# Reshaping a minibinder against profilin

Target, the actin-binding protein profilin: MSWQGYVDEQLVGTGNITAAVIIGAADGSTWATSKNWTLKGGEGAGIVALYKNPADSFAKGITAGGVKYMAIKADDRSIYGKKGATGIVVVKTTQCIIIGYYDETKQPGNAAVVCEKLGDYLIENGY

Starting minibinder, 79 residues: QDAAGGGEGAESREEKRKMIEEFLEKVSEKMEEFMRRFKKFSSNKDADPAQVKKKLKRDFKLELIQLFFDLDDLLDALQ

This is the structural model for those sequences.
């Protein structure tokens, strides 16, 4: 399955994610993005940089799509951000970072489960 | 009405207590469910132990994610 296939079918196509991006873990370059939402310039690299010390997310927030989210969870694998009823789920694998945006029509836990499942799958397959 | 210096009435405190109790009950039910699944796994000699262990760990992790968001909602409501 292509990287765009993961975004379109395994993330957005589940109905639990409003928009999604997959970036490279080394430099934050976009590998695939959904049609209706994408990262602004520099945001991919900014997200990669958070993983140097994930706890910094609680002070800095997570900026994606021009929006700053307040961190509610941050460790070496996952960073969750929230802004009202919307939020962002960031899951790091060996080679890439999954970024799922959910709007107010979604259940945040379901969005996080979808991103974490794909993260597990990618890691098991060497990504 | 609010008591002096508290800003919060007895009815509001009772509502918050009930929300906390409901969350804790949900946690207890999930724990009991996983204990039952573990007991069933331990008694099923036909199952591949490595695959069942992997599935139990994955399912437990996924439930913890859901509970994490339930907790975050509770904390927001308690402020």

The site on profilin pairs a helical stretch, from Pro108 to Glu124, with strands carrying Ile72, Lys73, Tyr80 and Lys82. The binder lays its second helix across this surface.

Nothing here has been measured: all structures and changes in binding are computed. Each round makes substitutions in the incumbent, the best binder design so far.

## Round 1

What does Leu62Phe/Phe69Arg do?

Prediction: Computed binding goes down sharply, and the starting design stays.

Binder Leu62 originally rests on target Val113 and Lys117, and binder Phe69 sits among target Ile72, Tyr80, Pro108, Gly109 and Ala112. The variant cannot be placed reliably, so its contacts are unknown. A charge in that largely nonpolar pocket is a plausible cost, but neither substitution is tested alone.

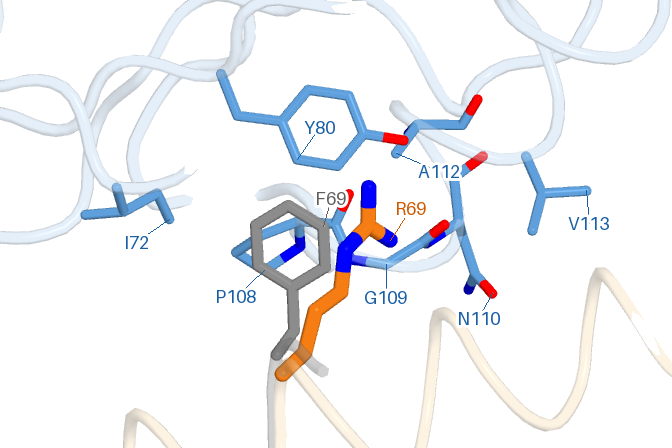
Phe69Arg, overlaid on the earlier pose, with the old side chain gray, the new one orange, and target residues including Ile72, Tyr80 and Pro108 blue. Here and below, any dashes link polar atoms that lie close in one sampled model; the discussion ignores those that don't recur across predictions.

## Round 2

How does Lys61Arg fare?

Prediction: It is computed to be neutral and is not kept.

Like lysine, arginine pairs with target Asp120 while lying near the target's positive Arg77. It adds a salt bridge to target Glu116, but binder Leu62 and Ile65 lose touch with target Val113. Gains and losses may cancel.

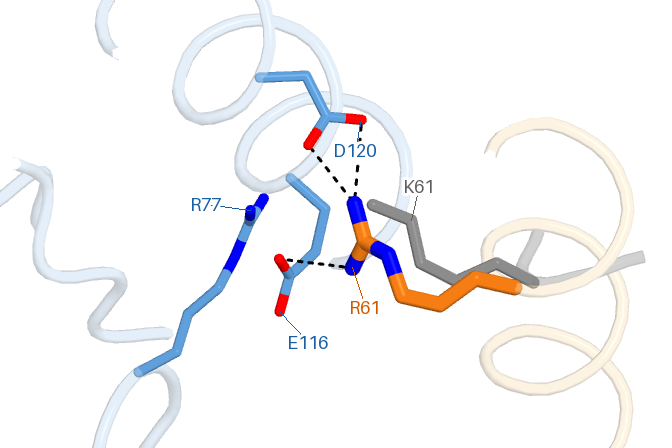
Lys61Arg beside target Arg77, Glu116 and Asp120.

## Round 3

What follows from Leu62Tyr?

Prediction: The variant is a far better predicted binder and becomes the incumbent.

Tyrosine keeps leucine's contacts with target Val113 and Lys117, extends to Glu116 and hydrogen-bonds to Asp120. Binder Arg58 also settles against target Asp120 and Glu124, gaining a salt bridge to Asp120. A ring tipped with a hydroxyl seems well matched to a nonpolar patch with an acidic rim.

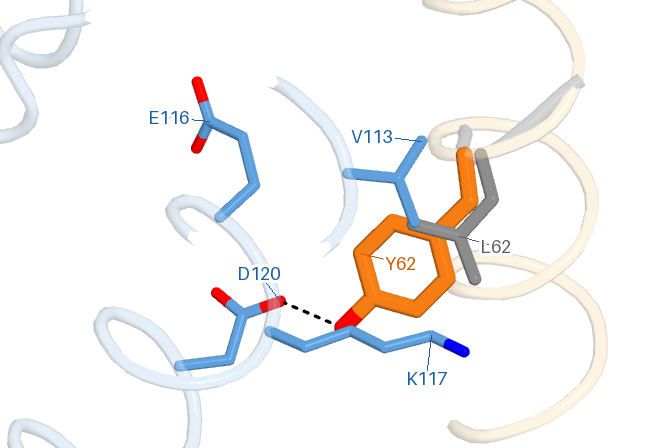
Leu62Tyr with target Val113, Glu116, Lys117 and Asp120.

## Round 4

What about Tyr62Gln at the same position?

Prediction: It is predicted to diminish binding greatly, so Tyr62 stays.

Glutamine touches only target Val113. The hydrogen bond to target Asp120 disappears, as do the contacts that binder Arg58 has just gained. A flexible polar side chain apparently cannot replace the ring's surface and reach.

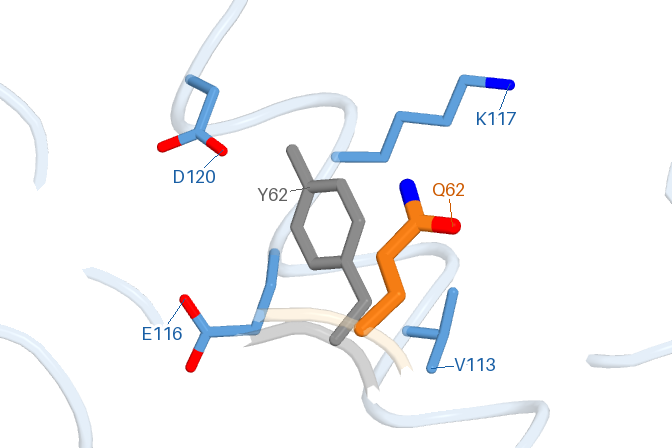
Tyr62Gln with target Val113, Glu116, Lys117 and Asp120.

## Round 5

How does Phe68Glu compare?

Prediction: It is computed to be unfavorable and is dropped.

Binder Phe68 lies against Ile72, Lys73 and Tyr80 on the target's strands, whereas glutamate finds no lasting partner. Despite the lysine, this patch seems to reward nonpolar coverage over an opposite charge.

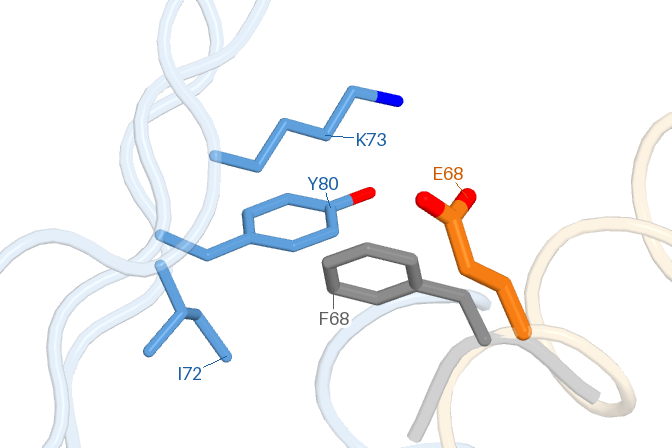
Phe68Glu near target Ile72, Lys73 and Tyr80.

## Round 6

What does Gln1Arg do?

Prediction: Computed binding is essentially unchanged, and the incumbent stands.

In the loop at the binder's N-terminus, neither residue makes sustained contact with profilin.

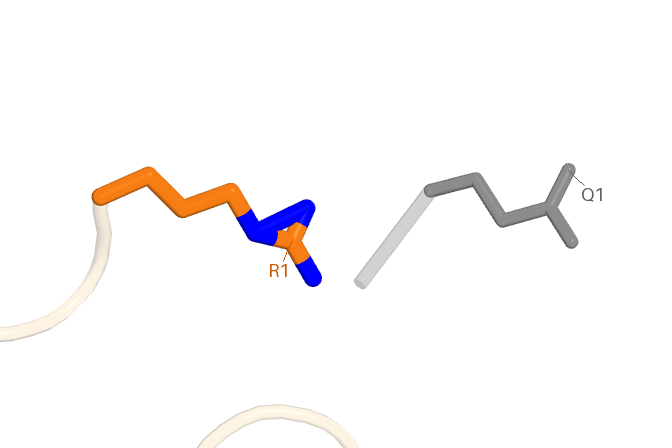
Gln1Arg, with the old binder overlaid on the new pose and no target residue close enough to draw.

## Round 7

What comes of Arg58Tyr/Gln66Leu?

Prediction: The pair is predicted to boost binding, and both substitutions join Tyr62 in the incumbent.

Binder Arg58 forms salt bridges with target Asp120 and Glu124; tyrosine instead leans on Asp120 and hydrogen-bonds to Glu124. Binder Leu66 covers target Gly109 and Val113 as glutamine does, but gives up hydrogen bonding to target Asn110. More nonpolar packing may outweigh the lost polar interactions, though neither substitution can be credited separately.

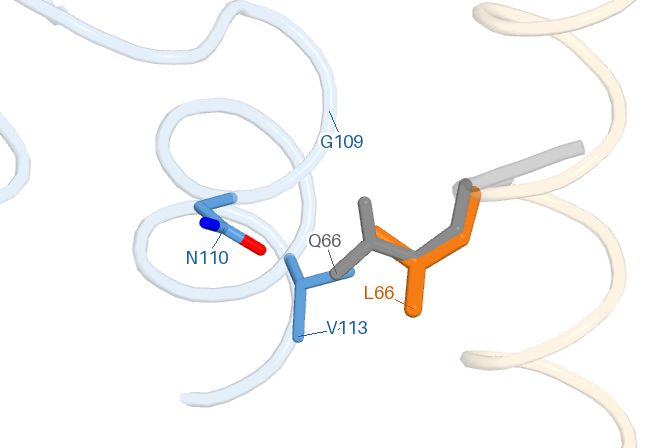
Gln66Leu against target Gly109, Asn110 and Val113.

## Round 8

How does Phe69Met fare?

Prediction: It gives a poorer predicted binder and is set aside.

Methionine retains the ring's contacts with target Ile72, Tyr80, Pro108 and Gly109 but misses Ala112, which binder Ile65 now touches. Binder Asp76 also loses its salt bridge to target Lys82. The slimmer side chain may fill the pocket less completely.

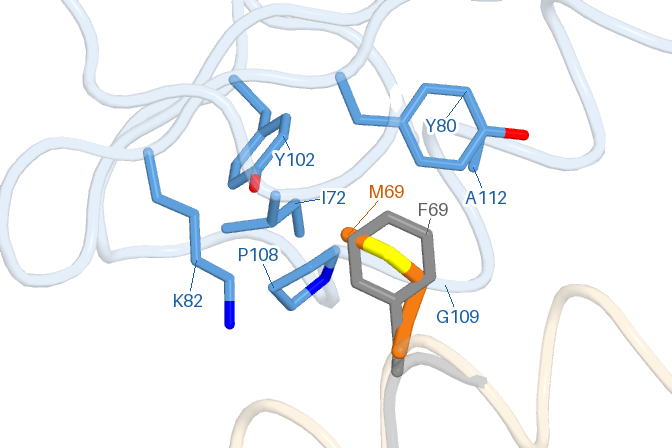
Phe69Met among target residues including Ile72, Tyr80, Pro108 and Ala112.

## Round 9

What happens with Gln1Arg/Phe69Met?

Prediction: Computed binding goes down steeply, and the incumbent holds.

As in round 8, binder Met69 misses target Ala112, and binder Asp76 parts from target Lys82. Binder Arg1 has no stable partner on profilin, so the contacts do not explain the larger drop.

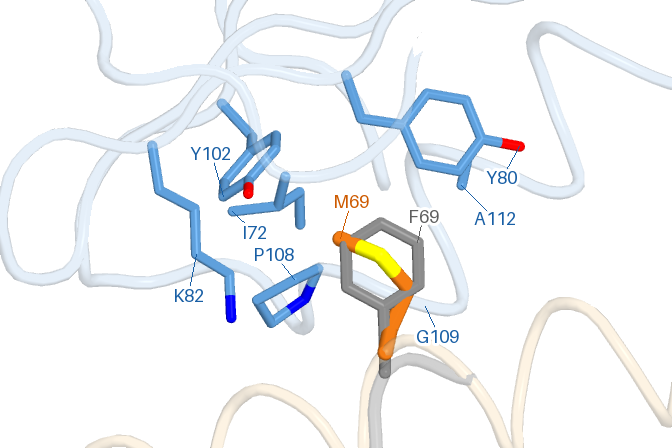
Phe69Met with target residues including Tyr80, Lys82 and Ala112.

## Round 10

What does Gln1Arg alone do to this incumbent?

Prediction: It is again predicted to be neutral and is not adopted.

Binder position 1 remains off the interface, so an independent penalty from arginine is unlikely to explain round 9.

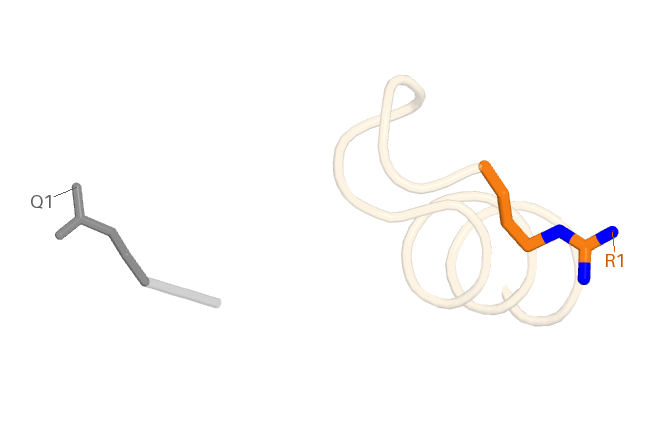
Gln1Arg, with the old binder superimposed on the new pose and no target residue in range.

## Round 11

How does Gly7Ser compare?

Prediction: Computed binding stays about level, and glycine remains.

Serine adds a small polar side chain to the binder's first helix, but neither residue engages the target steadily.

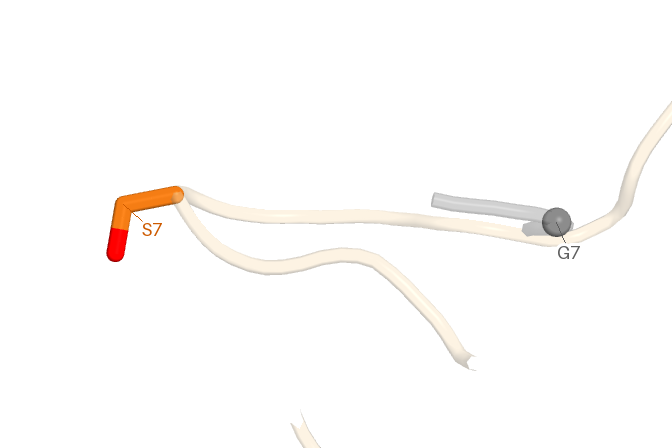
Gly7Ser, with the old binder overlaid on the new pose and no target residue nearby.

## Round 12

What follows from Gly5Leu?

Prediction: The expected effect is neutral, leaving the incumbent in place.

This binder loop position has no persistent contact with profilin before or after, so the added nonpolar surface presumably goes unused.

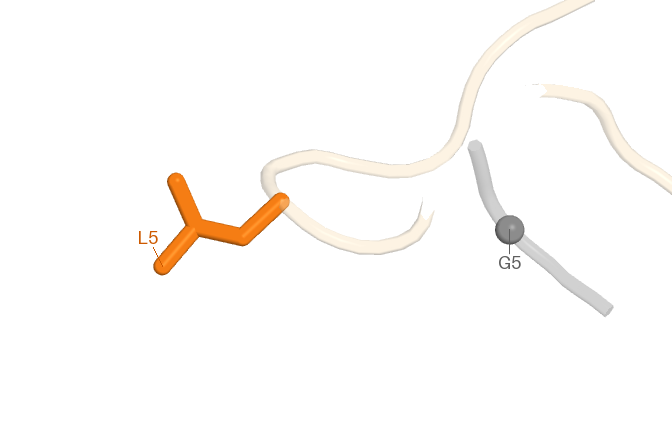
Gly5Leu, with the old binder superimposed on the new pose and no target residue near enough to show.

## Round 13

What comes of Phe69Met/Asp73Ser?

Prediction: The pair is computed to be about neutral and is not carried forward.

Binder Met69 again cedes target Ala112 to binder Ile65, and binder Ser73 loses aspartate's glancing contact with target Lys82. Since Phe69Met alone is predicted to be deleterious, serine may compensate. Binder Asp76 keeps its salt bridge here, but the contacts establish no mechanism.

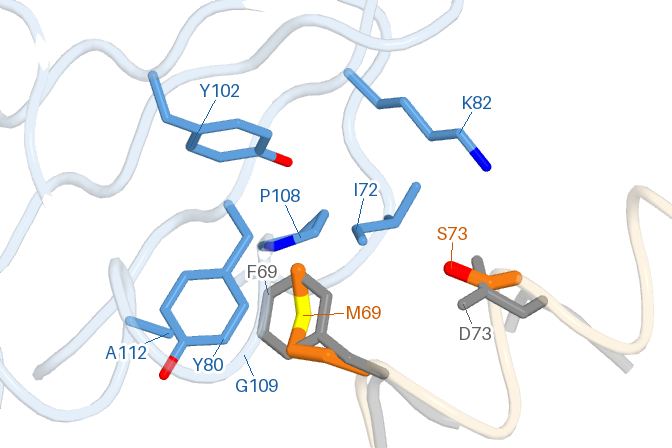
Phe69Met/Asp73Ser with target residues including Ile72, Tyr80, Lys82 and Ala112.

## Round 14

How does Lys61Trp/Asp72Ser fare?

Prediction: It is predicted to be strongly deleterious and is discarded.

Binder Trp61 forfeits lysine's salt bridge to target Asp120 and finds no steady replacement. Binder Asp72 touches target Ile72 and pairs with target Lys82, while serine offers only a hydrogen bond to that lysine. Lost charge pairing is a likely cause, with each position's share unknown.

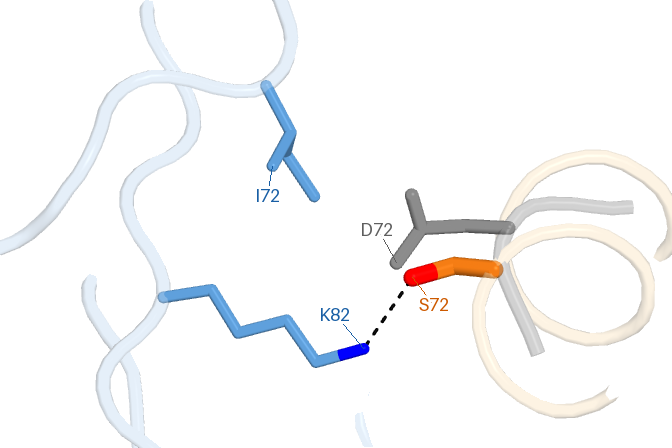
Asp72Ser beside target Ile72 and Lys82.

## Round 15

What does Gly5Leu/Asp73Ser do?

Prediction: Computed binding hardly moves, so neither is kept.

Binder position 5 stays clear of the interface, and serine at 73 gives up only a marginal contact with target Lys82. That aspartate appears dispensable.

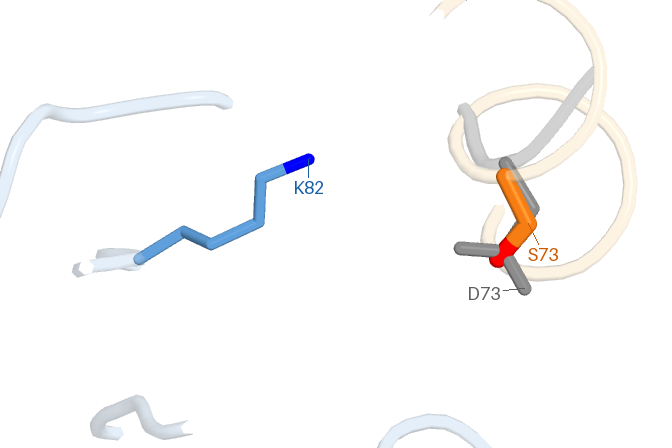
Asp73Ser near target Lys82.

## Round 16

What happens with Lys61Glu/Asp72Ile?

Prediction: This variant is a poorer predicted binder, and the incumbent stays.

Binder Glu61 cannot pair with target Asp120 as lysine does, and it forms no lasting contact with target Arg77 either. Binder Ile72 rests against target Lys82, losing aspartate's salt bridge and its contact with the target's own Ile72. Charge pairing again seems to matter, although the two positions are not separated.

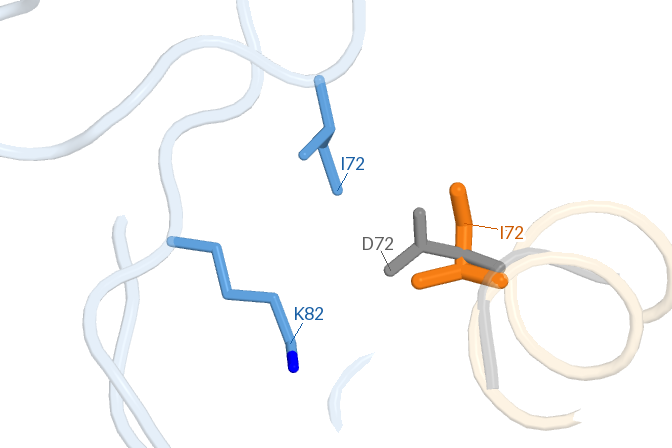
Binder Asp72Ile beside target Ile72 and Lys82.

## Round 17

How does Lys30His/Phe69Met compare?

Prediction: It is computed to be unfavorable and is not retained.

Binder position 30, in the first helix, has no regular target contact with either residue. Binder Met69 once more misses target Ala112, consistent with round 8. Binder Asp76 keeps its salt bridge this time, so losing that bridge cannot be the whole explanation for methionine's results.

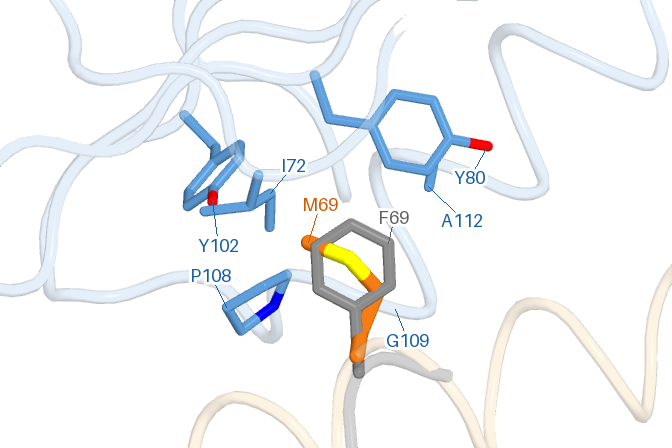
Phe69Met among target residues including Ile72, Tyr80, Gly109 and Ala112.

## What profilin wants from a binder

The best design comes from round 7 and carries Arg58Tyr/Leu62Tyr/Gln66Leu. It is a far better predicted binder than the start, with a confidently modelled interface.

Final sequence: QDAAGGGEGAESREEKRKMIEEFLEKVSEKMEEFMRRFKKFSSNKDADPAQVKKKLKYDFKYELILLFFDLDDLLDALQ

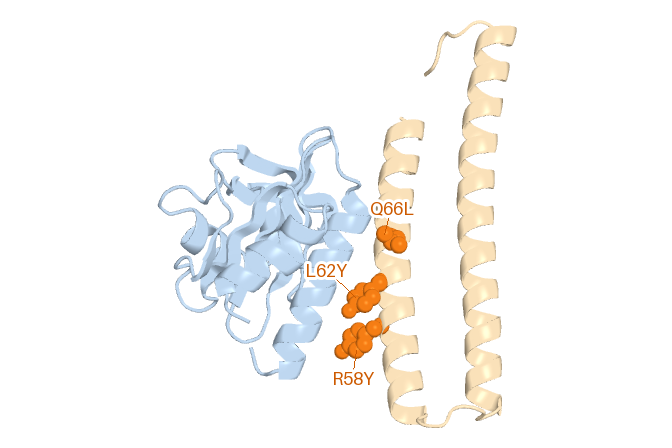
The final complex, with profilin pale blue, the binder pale orange and side chains that differ from the start as orange spheres.

The predictions favor a binder helix with an aromatic and aliphatic face. On it, Tyr62 has the clearest support, covering target Val113 while bonding to target Asp120. Binder Phe68 covers the target's strands, and binder Phe69 fills the pocket between strands and helix. Binder Ile65 and Leu66 flank target Val113, and binder Tyr58 reaches target Glu124, though Tyr58 and Leu66 are supported only as a pair.

Around this core, the favored design keeps complementary charges: binder Lys54 and Lys61 facing target Glu124 and Asp120, and binder Asp72 and Asp76 facing target Lys82.

The predictions argue against trading the binder's rings at 62 and 68 for flexible polar or charged side chains, and against removing the salt bridges at 61 and 72 together. At 69, methionine is usually disfavored, and arginine is suspect but never isolated. The substitutions tried near the binder's N-terminus offer no predicted gain.